Substitutions in a minibinder against a Bacillales nitroreductase domain-containing protein

Target, a nitroreductase domain-containing protein from Bacillales: MSLEHLVRQRRSIRKFNNLPVSQDLIITLLQKAEQLCPYDGEARWRYVYAGTPEARERLADYLIAKFQENKMARLVLGKLSESFHKRFVEVPANVIVIADTNSDPIKHDENYGTVCRIIQNFQLLGWEERLGMVWITEPQIQNELFYKRISVQEGERFVGLLQIGYFDKVPKGRARTPAERNWTEFVAQVKEN

Starting binder: DEIEELKVFFKIFLDDDEAKLYSAIFREFNENGTVDLDDFDLSEEKKEIVREILEDIYKELNQ

Modelled complex:
């Protein structure tokens, strides 16, 4: 399988089947993803794993509690809380990716970008093993209370929550804006007359 | 924005099809004050549950 074919086929997966996911496989794929991402930076990162039933339930509880502050979400949960909780807990593995920050904003961006490249490698390596993932970064879950509950410490930042599992169906791809729509040629300003 | 946070909530807890479906329903309700659930691919059981939720949202926002 060519690299282009693999990259073209991969999709974010949000609907997983009931097959368990090996923690050893996740660790192996993360190690490979890191080894395939050489860099000169000083980035440090770590993973928090939620794969046991108790850990998955606790993570679900933390996220549900966050959304209880939203009036509409609270009313949805009043009717569907058990169903939504069950769906989250059935996700067989969760990896929270946390990176060190840097007081130099250029170094901060370089280190964050290194970790994002590792995550992309991890997603592609997982897909090759028929392991699907979604990478959740939405700012609505990134707040001080959530960081405390998942043990993000001073000098660290949340990079994302990866939900991981085997899947039976591949969702349709999305259309993308053509590159030429976002393309501007750098030219010197030309004076007329 | 409450509706954008609700959409994130659906994305975290539901698969893609369901998340899009509920997001569209609640966005239309939020924008228009009504929504025709027959325009959406929901079972009659799910329509009844969603209708009750929308009624509760209406009551809380207007009382």

All structures and binding outcomes here are in silico predictions from a model of the interface, not measurements.

1. The first round makes N30F in the binder's second helix, where Asn30 rests against target Met72. The variant is predicted to bind more weakly, and the starting sequence remains the working design. Phe30 still meets Met72, but binder Glu2 loses target Asn70 and binder Phe9 loses target Val76, so the ring may disturb the fit nearby.

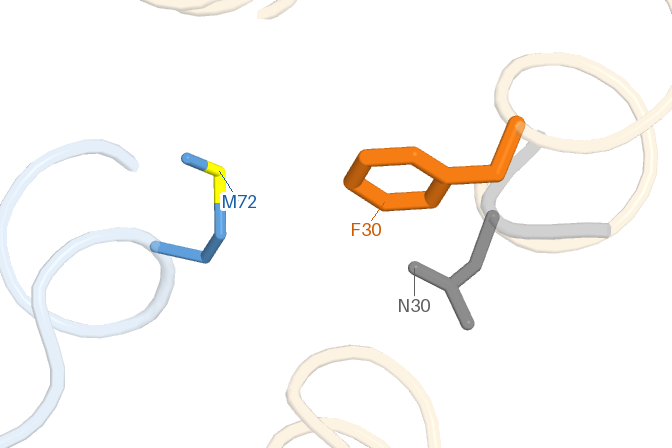
N30F beside target Met72, with the old side chain gray, the new one orange and target residues blue. Throughout, dashed lines are the polar contacts of just the one model drawn; only those that persist from model to model count as bonds in the text.

2. K46M replaces a third-helix lysine that has no lasting contact with the target. Predicted binding is tighter, and this becomes the working design. Met46 only grazes target Leu80, while binder Ile53 gains target Leu75. An uncharged, nonpolar side chain may suit the edge of this leucine patch, though so light a contact explains little.

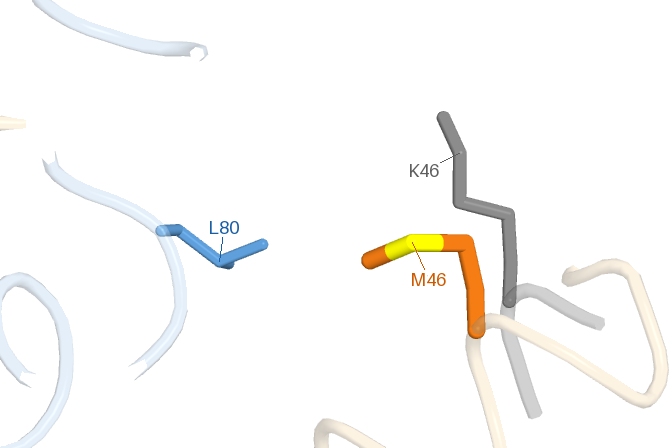
K46M with target Leu80.

3. E18W changes a second-helix glutamate that forms a salt bridge with target Arg87. The variant is predicted to bind far more weakly and is dropped. The model cannot place it on the target with confidence, so no new contacts can be described. Loss of the charge pair, the bulk of tryptophan, or both could be responsible.

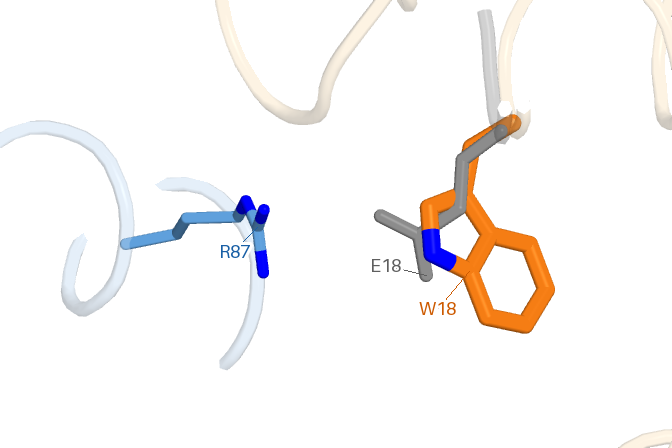
E18W with target Arg87.

4. L6K alters the first helix, where Leu6 lies against target Met72 and Ala73. Predicted binding is much weaker, and Leu6 stays. Again no reliable bound arrangement emerges. Lysine probably fares badly because it brings a charge to a nonpolar surface that offers no compensating partner.

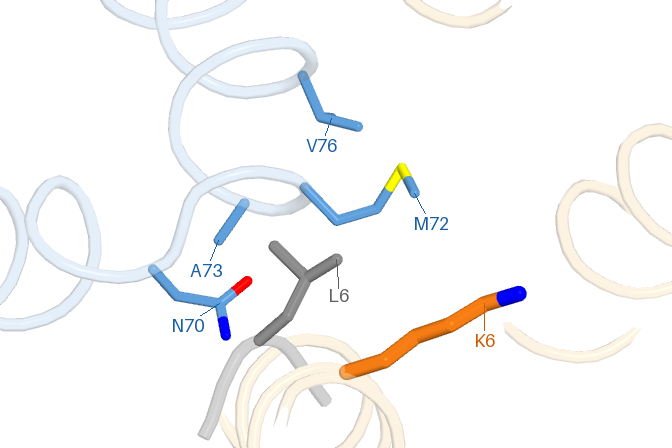
L6K with target Asn70, Met72, Ala73 and Val76.

5. E5L/I57S/E60Q spans the first and third helices. Binder Glu5 pairs with target Lys66 and hydrogen-bonds to Asn70, binder Ile57 contacts target Met72 and Leu75, and binder Glu60 pairs with target Arg74. The combination is predicted to bind far more weakly and is set aside. Leu5 meets target Phe67, Asn70 and Gln140, but Ser57 and Gln60 merely brush Leu75. Two salt bridges and a hydrophobic contact go at once, so no single substitution can be blamed.

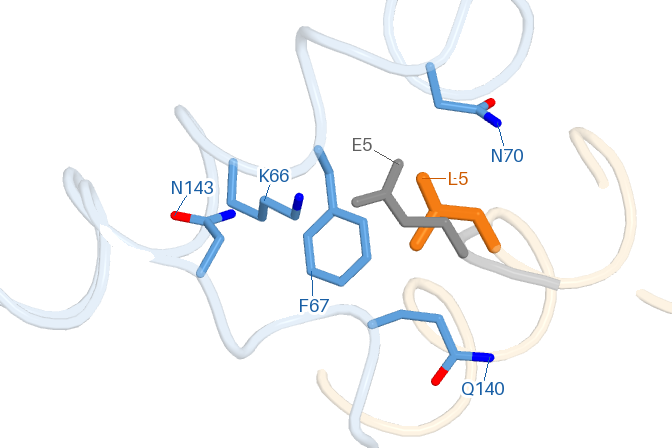
E5L with target Lys66, Phe67, Asn70 and Gln140.

6. L6V returns to the leucine that sits on target Met72 and Ala73. Binding is predicted to be much weaker, leaving the working design unchanged. Val6 reaches the same two residues, though binder Glu2 loses its hydrogen bond to target Asn70. The contacts hardly account for so large a drop; the shorter side chain may fill the space less well.

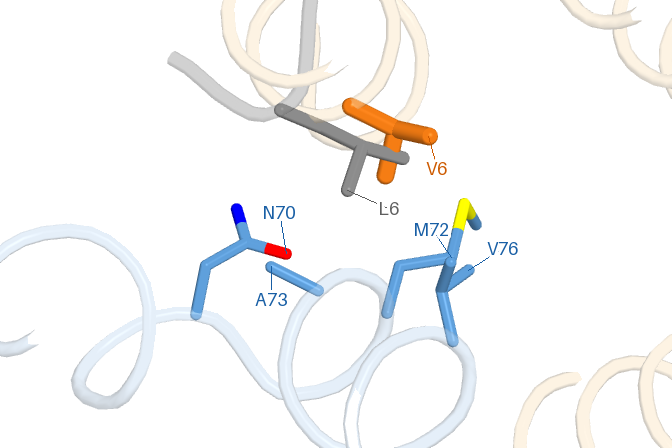
L6V with target Asn70, Met72, Ala73 and Val76.

7. K11R swaps one positive residue for another in the first helix. Lys11 forms a salt bridge with target Glu138 and a backbone hydrogen bond with target Arg14. Predicted binding is about the same, and lysine is retained. Arg11 preserves the salt bridge, which probably matters most, but loses the hydrogen bond and lies near the positive charge of Arg14.

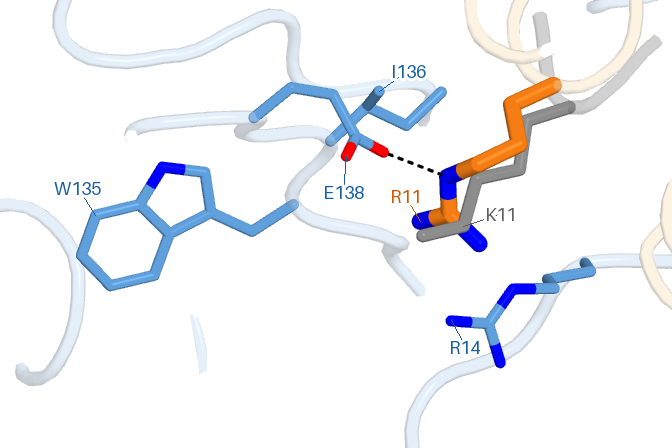
K11R with target Arg14, Ile136 and Glu138.

8. F9M replaces a first-helix ring surrounded by target Phe67, Ala73, Val76, Leu77 and Phe84. The variant is predicted to bind more tightly and becomes the working design. Met9 keeps all five partners, and binder Glu5 picks up target Asn70 and Gln140 as some other contacts near the start of the helix lapse. Flexible methionine may fit this hydrophobic pocket more comfortably than a rigid ring.

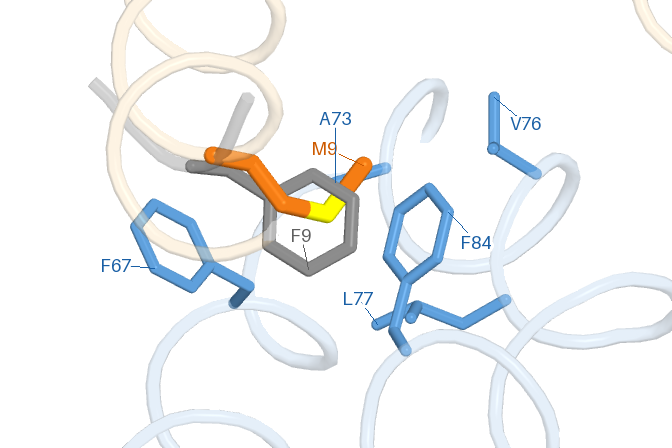
F9M among target Phe67, Ala73, Val76, Leu77 and Phe84.

9. F13D acts at the end of the first helix, where Phe13 nests among target Leu63, Ile64, Phe67, Phe84 and Phe88. Far weaker binding is predicted, and the substitution is discarded. Asp13 retains Phe84 and Phe88 and makes a backbone hydrogen bond with target Arg87, but loses the other three partners. A short, charged group probably leaves the pocket underfilled and is costly to bury.

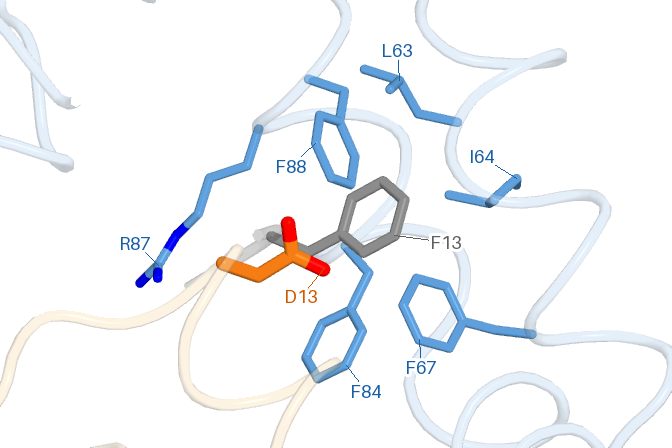
F13D with target Leu63, Ile64, Phe67, Phe84, Arg87 and Phe88.

10. The next round combines E5V/K11R/I57Y. Binder Glu5 pairs with target Lys66 and touches Phe67, Asn70 and Gln140; binder Lys11 engages target Arg14 and Glu138; binder Ile57 covers target Met72 and Leu75. Predicted binding is essentially unchanged, so none is adopted. Val5 keeps Phe67 and Asn70, Arg11 keeps the Glu138 bridge, and Tyr57 keeps both of isoleucine's partners. The Lys66 bridge therefore looks dispensable here, although gains and losses could be cancelling.

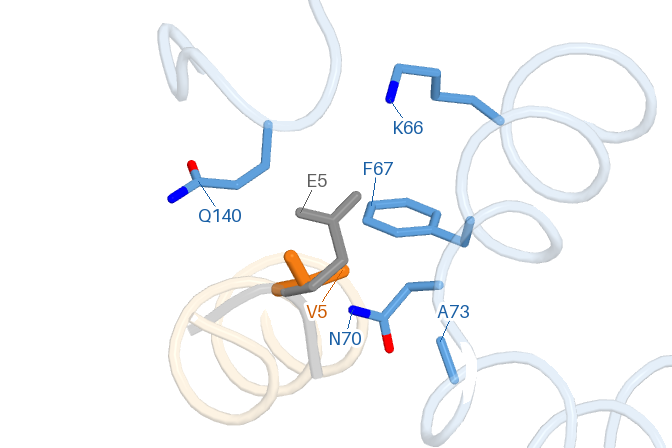
E5V with target Lys66, Phe67, Asn70 and Gln140.

11. M9L/F13Y/D56R changes both pocket residues of the first helix and one third-helix position. Binder Met9 and Phe13 share target Phe67 and Phe84 among their five partners each, while binder Asp56 only skims target Leu75 and Lys79. The trio is predicted to bind much more weakly and is not kept. Leu9 trades target Val76 and Phe84 for Phe88, Tyr13 holds only Phe88, and Arg56 lies on target Leu75 and Leu80. The tyrosine hydroxyl may be unwelcome in the pocket, but its effect is not isolated.

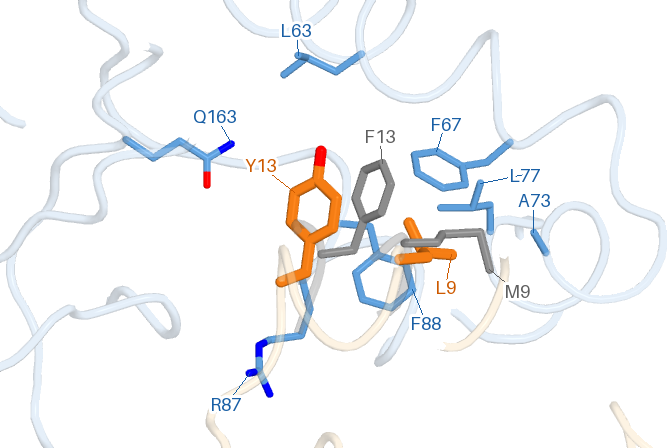
F13Y and M9L with target Leu63, Phe67, Ala73, Leu77 and Phe88.

12. E52Q neutralizes a third-helix glutamate paired with target Lys79. The prediction shows no real change in binding, and Glu52 stays. Gln52 hydrogen-bonds to the same lysine, which suggests that a polar partner is enough here.

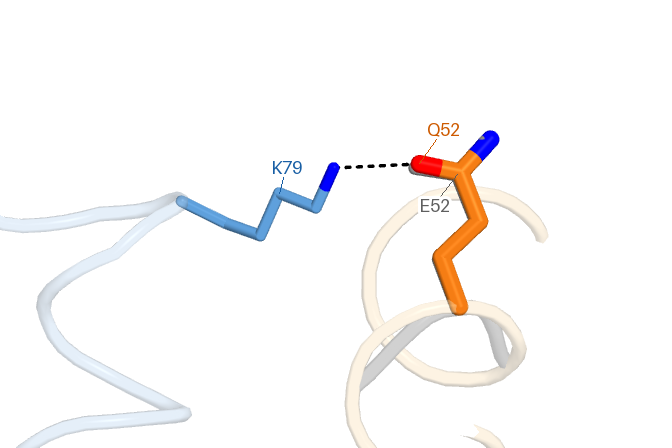
E52Q with target Lys79.

13. F13K puts a long, positive side chain in place of the ring that contacts target Leu63, Ile64, Phe67, Phe84 and Phe88. It is predicted to bind far more weakly, so Phe13 remains. Like aspartate, Lys13 keeps only Phe84 and Phe88 of those five. With both charges faring poorly, the likely problem is polarity and lost packing in a hydrophobic pocket.

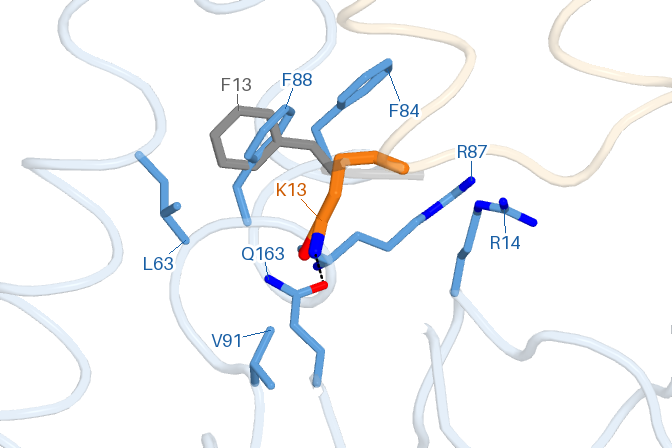
F13K with target Leu63, Phe84, Arg87 and Phe88.

14. F10I removes a first-helix ring that leans on target Phe84. Predicted binding is much weaker, and the working design stands. Ile10 makes no persistent target contact, and binder Phe26 loses target Val76. The ring probably provides reach that isoleucine lacks and may also brace the second helix.

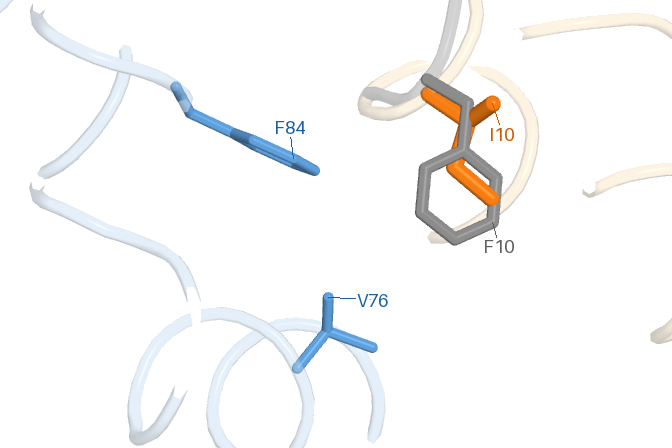
F10I with target Val76 and Phe84.

15. E2N sits at the start of the first helix, where Glu2 touches target Asn70 and Met72 and hydrogen-bonds to the Met72 backbone. The variant is predicted to bind about as well and is not carried forward. Asn2 hydrogen-bonds to Asn70 and still contacts Met72, so the negative charge appears unnecessary.

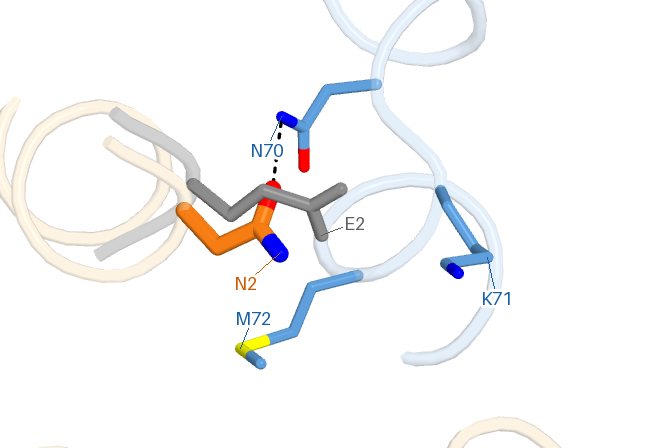
E2N with target Asn70, Lys71 and Met72.

16. L6I exchanges the leucine on target Met72 and Ala73 for its isomer. Predicted binding holds level, and leucine is retained. Ile6 keeps both contacts. Since isoleucine branches near the backbone just as valine does, the loss in round 6 more likely reflects size than branching.

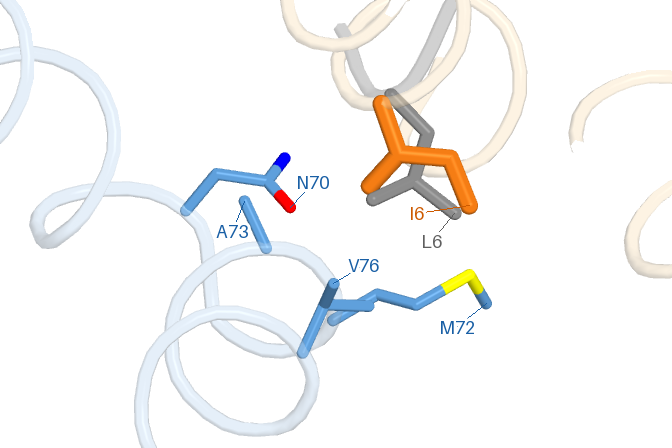
L6I with target Asn70, Met72, Ala73 and Val76.

17. V8A/K11R/D16E alters the first helix and the start of the second. Binder Val8 touches target Phe67, Glu138 and Gln140, binder Lys11 engages target Arg14 and Glu138, and binder Asp16 pairs with that same arginine. The combination is predicted to bind more tightly and becomes the working design. Ala8 keeps all three partners, Arg11 makes both the backbone hydrogen bond and the salt bridge, and Glu16 only brushes target Arg14 and Pro171. Binder Ile12 gains target Glu138, perhaps because alanine lets the helix settle closer. K11R alone was neutral in round 7, but the credit cannot be assigned to any one substitution.

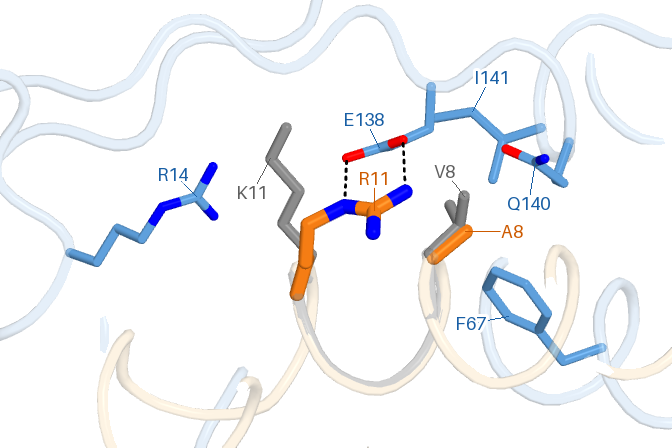
V8A and K11R with target Arg14, Phe67, Glu138 and Gln140.

18. A8I enlarges the alanine facing target Phe67, Glu138 and Gln140. Weaker binding is predicted, so Ala8 stays. Ile8 adds target Ile141, but binder Ile12 loses target Glu138 and binder Glu2 loses its hydrogen bonds to target Asn70 and Met72. The extra bulk may hold the helix away from the surface.

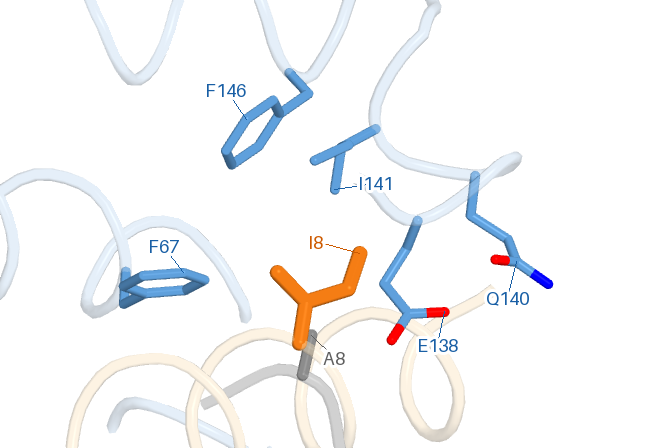
A8I with target Phe67, Glu138, Gln140 and Ile141.

The best design is that of round 17, carrying V8A/F9M/K11R/D16E/K46M. Its modelled interface is confident, and it is predicted to bind far more tightly than the starting binder.

Final binder: DEIEELKAMFRIFLDEDEAKLYSAIFREFNENGTVDLDDFDLSEEMKEIVREILEDIYKELNQ

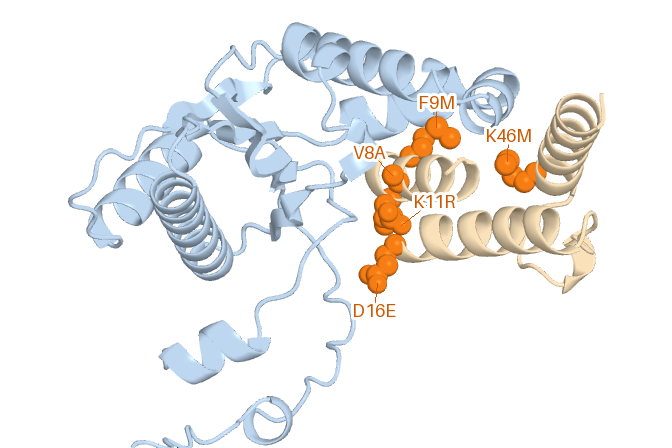
The final complex, with the target pale blue, the binder pale orange and side chains that differ from the start as orange spheres.

Against this target, the predictions favor a hydrophobic first helix fitted closely to the surface around target Phe67, Phe84 and Phe88. On the binder, they favor phenylalanine at 13 and 10, methionine over phenylalanine at 9, leucine or isoleucine at 6, and alanine over isoleucine at 8. Binder Ile12 adds to this core, while Phe26, Ile49, Ile53 and Ile57 cover the target's stretch from Met72 to Leu80. Methionine is preferred to lysine at nearby binder position 46.

Around the rim, the predictions favor keeping binder Glu18 opposite target Arg87, although only tryptophan was tried in its place. Either lysine or arginine at binder position 11 pairs with target Glu138, and neutral polar residues serve about as well as glutamate at 2 and 52. The changes to avoid are a charge at 6 or 13, the smaller valine at 6 or isoleucine at 10, and added bulk at 8, 18 or 30.